# Designing an antibody Fv against a Rieske domain-containing protein

Our target is a Rieske domain-containing protein from a Deltaproteobacteria bacterium.

Target sequence: MSIWGSRRSASFTITGRSTSTSSAVGRRTAVPDPGPDAELRWVDVPIEIPAEGQVATFEVGDLALLLCNAAGTPYVLHDQCPHVRVSMAGALIRGTLLECPLHGGLMDVRDGSPQGMPIRRPGTCYAVRSEGDALQVAVPA

Starting Fv, with VH and VL each numbered sequentially: VH: EVQLLESGGGLVQPGGSLRLSCAASGLSISQPRMTWVRQAPGKGLEWVSGIRSIFDTTYYADSVKGRFTISRDNSKNTLYLQMNSLRAEDTAVYYCAKNDDEHGNLDYWGQGTLVTVSS VL: DIQMTQSPSSLSASVGDRVTITCRSSQGIDDLLAWYQQKPEKAPQSLIYAVNNLDSGVPSRFSGSGSGTDFTLTISNLQPEDFATYYCQQLYNRKYTFGGGTKVEIK

Computed backbone of the complex, before any changes:
């Protein structure tokens, strides 16, 4: 099942944050940033954490997500390259840097910050936590 | 401006090895995407190999994977293609090229160097 | 791997003609397609990027169109310097394959 609710965080603030979107054949819709009062819900990540330096894709409703193992620490990003807005399945990770498989753009998985061309915009990150034996991700309600 | 200069081509026997060099000027090759393209006599262009990012991540056409190795030496600003276990079908002019940083199209090309694999 | 199929493999045309060259990908490549021109005994030159953006110095008689899997290069008012071989290239994934080429010859 897919939960739509995602647009790339081009801008959201308490009063003036905006989302930017890009849609094309093979592209995913951008994840909108929640507002300052948006409710989050914690959901179980339904897949195993991939090996160190690897990524795996999953969905929560319509929200396409990327589970990243960066030096043993899991991070979750919107599964959309900020450069061309398609899936980053098969990306490589060294340290905290994700290399997009399409054109080699670099991004820090911890905050989505651009670290190398052609990625010039940040990706969207989602909070993760361990809850007992489960890994959980916070997604918009 | 940007100039790319290939060298190291020549005649080699099947099963032999050859190392191509591409000396760059007008840019640092340490971060941009770089590409090798070949063209057999009278034939079309064939993408051979690419290298990219600060990780030097490499990719190969299936026809050369396991036999060719792309690399670069930042101290010499030079891209390399090590070609091992050469076959007659590897006979071609080999071009190095620079990918545009944003769009990826090959906007600078060397003049090419001829590799002939013949008994 | 993504296969790129160009057609025709060759065509004959006269100065002043309008010619079209097609390129088809084996899967969707979005707008990540480039065109190159190669004259005999010369390295290729970049012509168009992202389907329809002319590279620096390329005359406006060249145009590109298409999306997804089907793409077209059009040369209006063909000039003597346009007799060359044209290649498409997909830039969608890490193995950036070329089409087989289209040779445009003088009639």
């Amino acid at each position: 099942m897919s939960i739509w609710g995602s647009r790339r965080s081009a801008s959201f603030t308490i009063t003036g944050r905006s989302t930017s979107t890009s849609s094309a054949v093979g592209r995913r819709t951008a994840v909108p940033d929640p507002g300052p009062d948006a409710e989050l819900r914690w959901v179980d990540v339904p897949i195993e954490i991939p090996a160190e330096g690897q990524v795996a894709t999953f969905e929560v409703g319509d929200l396409a997500l990327l589970l990243c193992n960066a030096a043993g620490t899991p991070y979750v990003l919107h599964d959309q390259c900020p450069h061309v807005r398609v899936s980053m399945a098969g990306a490589l990770i060294r340290g905290t840097l994700l290399e997009c498989p399409l054109h080699g753009g670099l991004m820090d998985v911890r905050d989505g910050s651009p670290q190398g061309m052609p990625i010039r915009r940040p990706g969207t990150c989602y909070a993760v936590r361990s809850e007992g034996d489960a890994l959980q991700v916070a997604v918009p309600a | 401006e940007v100039q790319l200069l290939e060298s190291g081509g020549g005649l080699v026997q099947p099963g032999g090895s050859l190392r191509l060099s591409c000396a760059a000027s007008g840019l640092s090759i340490s971060q941009p995407r770089m590409t090798w393209v070949r063209q057999a006599p009278g034939k079309g262009l064939e993408w051979v190999s690419g290298i990219r990012s600060i990780f030097d991540t490499t990719y190969y056409a299936d026809s050369v994977k396991g036999r060719f190795t792309i690399s670069r030496d930042n101290s010499k600003n030079t891209l390399y293609l090590q070609m091992n276990s050469l076959r007659a079908e590897d006979t071609a002019v080999y071009y190095c090229a620079k990918n545009d940083d944003e769009h990826g199209n090959l906007d600078y090309w060397g003049q090419g160097t001829l590799v002939t694999v013949s008994s | 791997d993504i296969q790129m199929t160009q057609s025709p493999s060759s065509l004959s045309a006269s100065v002043g003609d309008r010619v079209t060259i097609t390129c088809r990908s084996s899967q969707g490549i979005d707008d990540l397609l480039a065109w190159y021109q190669q004259k005999p005994e010369k390295a290729p030159q970049s012509l168009i990027y992202a389907v329809n953006n002319l590279d620096s110095g390329v005359p406006s008689r060249f145009s590109g169109s298409g999306s997804g899997t089907d793409f077209t290069l059009t040369i209006s008012n063909l000039q003597p310097e346009d007799f060359a071989t044209y290649y498409c290239q997909q830039l969608y994934n890490r193995k950036y394959t070329f089409g087989g080429g289209t040779k445009v010859e003088i009639k």

Every structure and binding outcome here comes from prediction, and none has been measured.

## CDR-H2 and CDR-H1

We begin with VH S53->G and VH F55->Y. Computationally, this variant binds very unfavorably compared with the parent sequence, meaning our best design so far. In the parent, VH S53 hydrogen-bonds to target E99, and VH F55 rests against target R94, L97 and L106. Glycine removes one hydroxyl, while tyrosine adds another beside leucines. The variant cannot be placed reliably on the target, and we cannot separate the two effects.

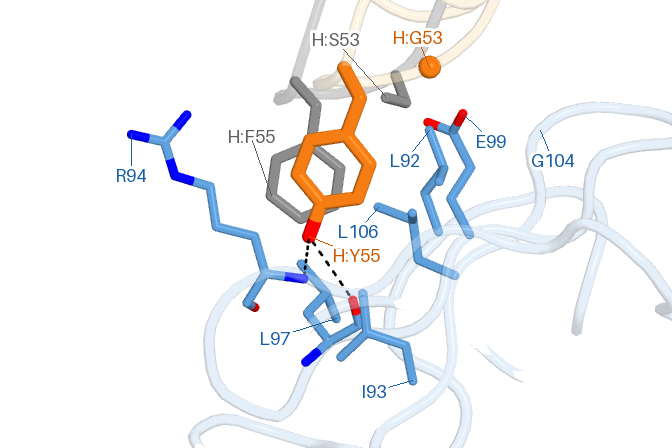
VH S53->G and F55->Y near target R94, L97, E99 and L106, with old side chains gray, new ones orange and target residues blue. These views use one predicted model apiece and draw its polar contacts as dashes; some don't hold up in repeat predictions, and the text doesn't count them.

Next we set VH R33->V against the parent, and its predicted binding is inferior. The arginine lies along target H103 and hydrogen-bonds to its backbone. No dependable complex emerges for valine, which probably lacks the reach and certainly lacks the side-chain donors.

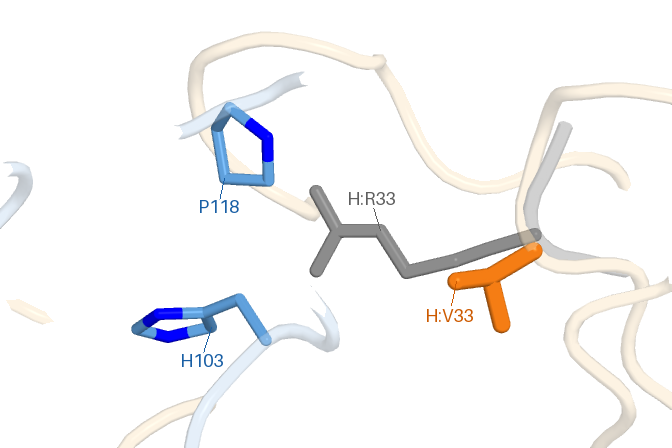
VH R33->V laid onto the parent's pose, near target H103 and P118.

## CDR-H3 and its VL neighbors

Now take VH E102->D with VL R94->W. The modeled complex suggests essentially unchanged binding. The Fv shifts, and the shorter acid keeps the salt bridge to target R120 while its backbone hydrogen-bonds to target H83. Tryptophan, like the arginine before it, only brushes target P101 and L102. Keeping the charge and altering a marginal contact may explain why so little changes, and we carry neither substitution forward.

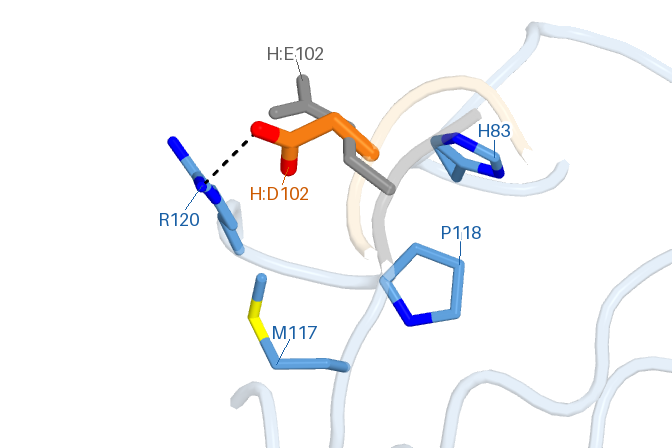
VH E102->D near target H83, M117, P118 and R120.

We then evaluate VH D101->G with VL Y96->L, which badly hurts predicted binding. VH D101 only skims target M117 and P118, whereas VL Y96 leans on target H103 and hydrogen-bonds to the backbone of L102. The variant has no trustworthy placement. Losing the aromatic ring could be responsible, as could a more flexible CDR-H3.

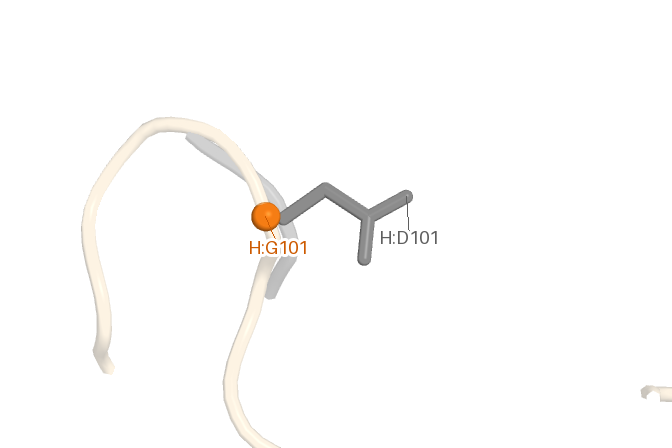
VH D101->G laid onto the parent's pose, with no target residue close enough to draw.

Assessed next is VH E102->D with VL L32->A, and the Fv is predicted to underperform the parent by a wide margin. In the parent, VH E102 pairs with target R120 and VL L32 covers target V84; the variant finds no convincing arrangement. Since the aspartate was tolerated earlier, suspicion falls on the lost leucine bulk, though neither is tested alone.

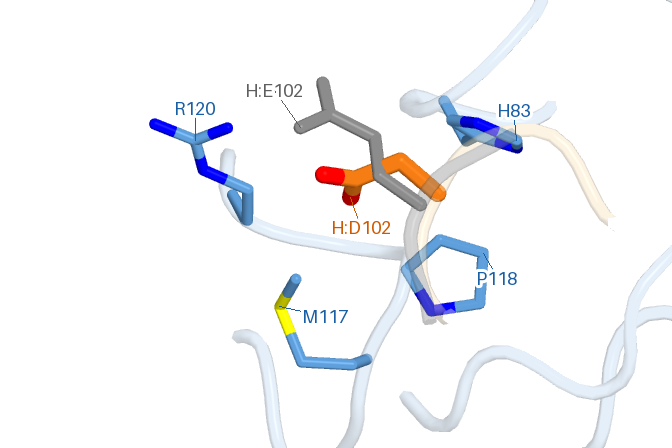
VH E102->D laid onto the parent's pose, near target H83 and R120.

## Around target E99 to L106

Here we combine VH R52->V with VL R94->N. Computationally, this Fv binds favorably compared with the parent. VH R52 had a salt bridge to target E99, hydrogen bonds to the backbone of C100, P101 and L102, and contact with H103 and G104. Valine keeps only the G104 contact, and the VL asparagine just grazes target P101.

The contacts alone don't explain the gain. Perhaps burying a long, charged side chain costs more than its bonds repay, but we cannot credit either substitution separately. Both enter the parent sequence.

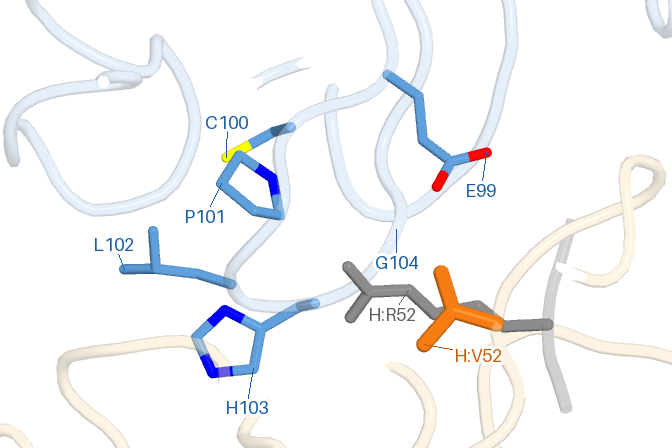
VH R52->V beside the target stretch from E99 to G104.

Set against this new parent, VH S53->M has far inferior predicted binding. The serine hydrogen-bonds to target E99, while methionine yields no reliable complex. A likely reading is that there is little room for a long side chain so close to target E99 and G104.

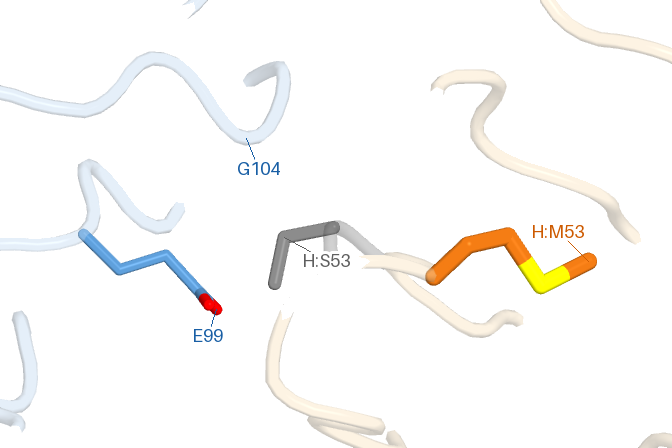
VH S53->M laid onto the parent's pose, near target E99 and G104.

Moving one residue along, modeling suggests that VH I54->A greatly loosens binding. Isoleucine makes a hydrophobic contact with target L106, and with alanine the Fv has no well-defined position. A methyl group is presumably too small to cover that leucine or to support the loop.

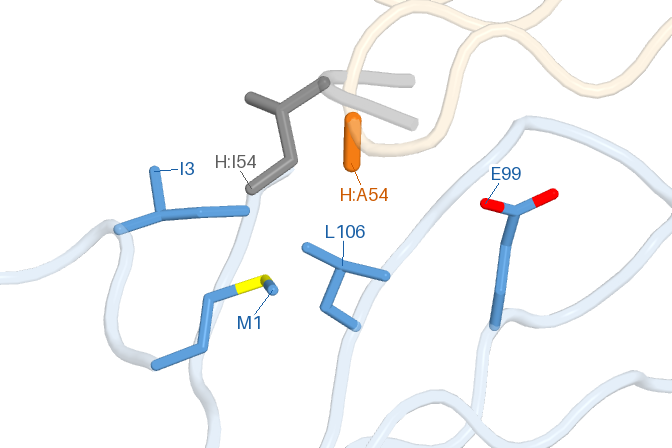
VH I54->A laid onto the parent's pose, near target E99 and L106.

We evaluate VH R33->T together with VH Y59->A, and the pair severely hurts predicted binding. In this parent, VH R33 only lightly touches target H103, and VH Y59 skirts target E99 and P101. The variant's placement is uncertain. Such faint contacts hardly account for the loss, although shortening VH R33 has now accompanied a setback twice.

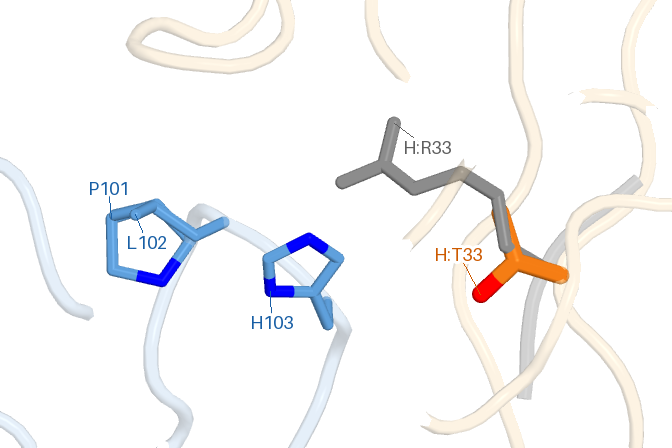
VH R33->T laid onto the parent's pose, near target P101, L102 and H103.

## VL and the target loop from V84 to A89

Assessed next are VL N93->K and VL Y96->F, and the Fv is predicted to outperform the parent. The asparagine had no consistent contact, whereas lysine reaches target S87 and A89. The tyrosine had come to sit only loosely by target L102 and H103; phenylalanine nestles against V86 and L102, a nonpolar setting that plausibly suits a ring without a hydroxyl.

The Fv also repositions. VH P32 and V52 meet target H103, and VH R33 meets target L102. Lost are the VH E102 salt bridge to target R120, the VH F55 contact with target L97 and the VL L32 contact with target V84. We keep both substitutions, without knowing their separate shares.

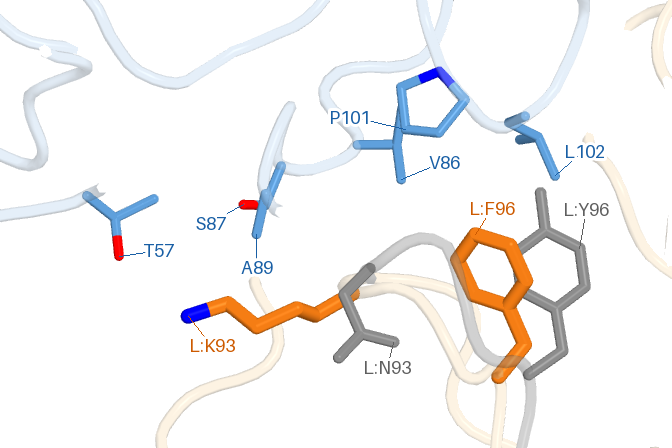
VL N93->K and Y96->F near target V86, S87, A89 and L102, with the old binder laid onto the new pose.

Now we pair VH F55->Y with VL L32->A. Computationally, the variant binds much less favorably than the parent. The Fv shifts, yet tyrosine keeps the phenylalanine's contacts with target R94 and L106. VL L32 had been lying against target R85 and V86, and alanine retains only a glancing touch on V86. That points toward lost packing at VL position 32, though a penalty for the added hydroxyl remains possible.

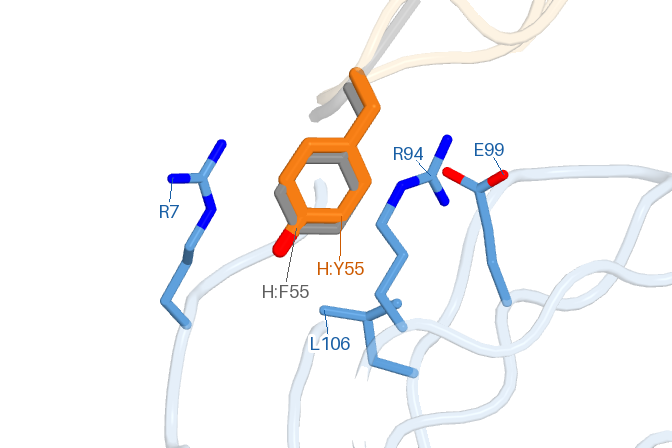
VH F55->Y near target R94, E99 and L106.

## The VH loops around target H103

We set VH D101->G with VH E102->D against the parent, and predicted binding is far inferior. VH D101 was brushing target H83 and H103, and VH E102 was brushing H83 and V84. Glycine makes no lasting contact, and the new aspartate only skims H83.

The larger changes lie elsewhere. As the Fv moves, VH Y59 leaves target P101, VL D30 loses its salt bridge to target R85, and VL Y92 loses its backbone hydrogen bond with target S87. These CDR-H3 residues may therefore help orient the whole Fv.

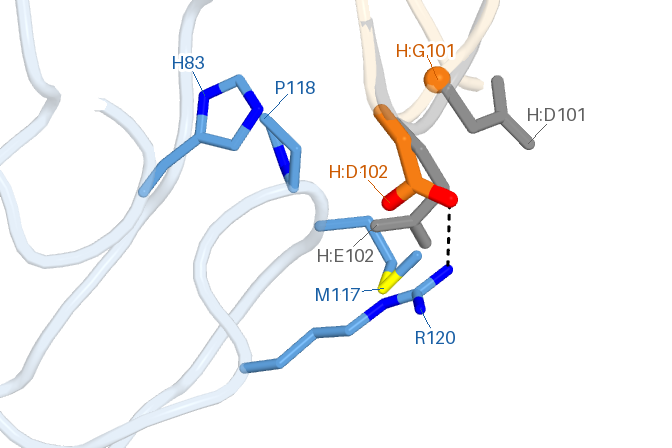
VH D101->G and E102->D near target H83 and R120, with the old binder laid onto the new pose.

For VH D101->G alone, the modeled complex suggests looser binding. The aspartate's light contacts give way to a hydrogen bond from the glycine backbone to target H103. The Fv shifts, bringing VH S53 against target E99 and G104 and letting VL D30 hydrogen-bond to the backbone of target S87.

However, VH R33 leaves target L102, VH Y59 leaves P101, and the salt bridge to R85 breaks again, which apparently outweighs the gains. The drop is milder than for the pair, so VH E102->D seems to add a cost in this background.

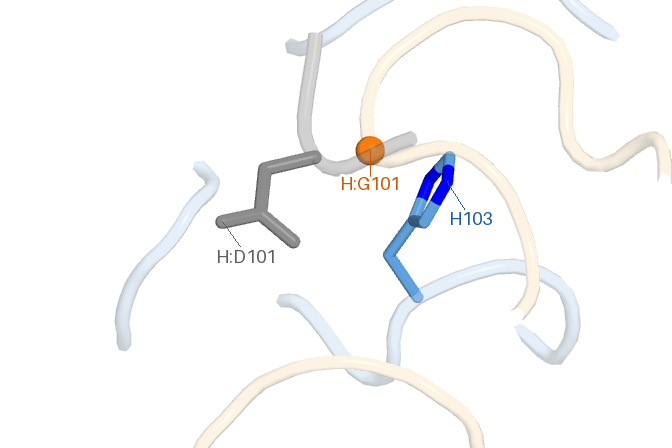
VH D101->G near target H103.

We evaluate VH S53->G on its own, and it helps predicted binding. By now the serine merely grazes target E99, H103 and G104, and glycine stays lightly in touch with E99 and G104. The Fv adjusts, so that VL Y92 gains contact with target V86 while VH P32 leaves H103. Removing the side chain may let CDR-H2 settle more easily, consistent with methionine's poor showing. This substitution joins the parent.

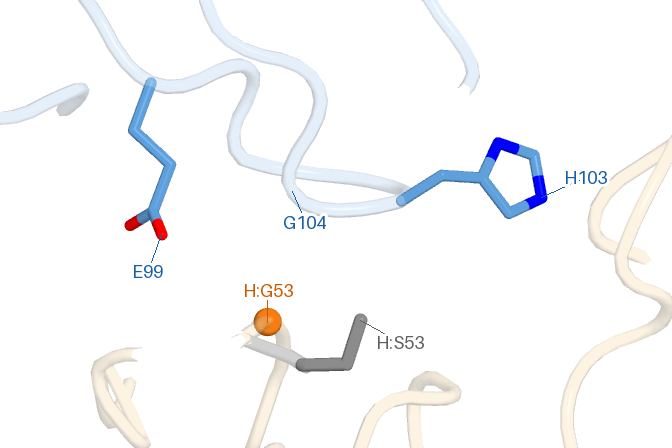
VH S53->G near target E99, H103 and G104.

## The whole interface

Our best design carries VH R52->V and S53->G, with VL N93->K, R94->N and Y96->F. It is predicted to bind far better than the starting Fv, and its interface is modeled with confidence.

Final sequence: VH: EVQLLESGGGLVQPGGSLRLSCAASGLSISQPRMTWVRQAPGKGLEWVSGIVGIFDTTYYADSVKGRFTISRDNSKNTLYLQMNSLRAEDTAVYYCAKNDDEHGNLDYWGQGTLVTVSS VL: DIQMTQSPSSLSASVGDRVTITCRSSQGIDDLLAWYQQKPEKAPQSLIYAVNNLDSGVPSRFSGSGSGTDFTLTISNLQPEDFATYYCQQLYKNKFTFGGGTKVEIK

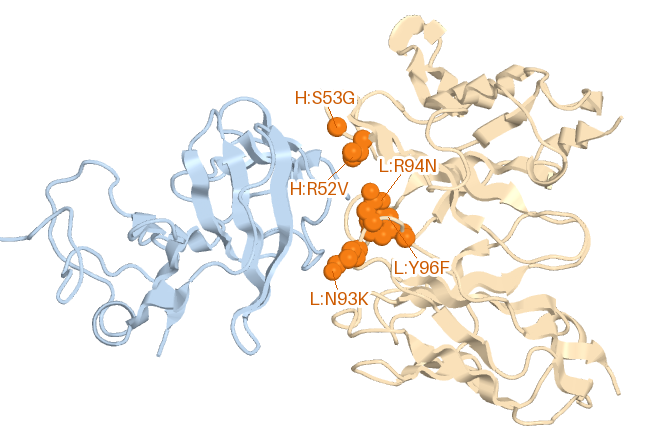
The final complex, with the target pale blue, the Fv pale orange and side chains that differ from the start as orange spheres.

So what do the predictions favor? Along target V84 to A89, they favor substantial VL side chains: L32 over V84, R85 and V86, Y92 against V86 and S87, K93 reaching S87 and A89, and F96 between V86 and L102. The acidic VL D30 complements target R85.

Around target P101 to H103, they favor a long donor at VH R33, bonding to the P101 backbone and covering L102, an aromatic VH Y59 against P101, and a compact VH V52 against H103. The backbones of VH D100 and D101 hydrogen-bond to target H103, and VH E102 bonds to H83. On the target's strands, VH F55 covers R94 and L106, while the VH T57 hydroxyl engages R94 and E99.

The predictions discourage bulk at VH 53, shortening VH R33 or I54, and glycine at VH 101. VL L32->A, VL Y96->L, VH F55->Y and VH Y59->A also warrant caution, though each fared badly only in combination. Above all, they favor a good fit across both chains, even at the price of individual salt bridges.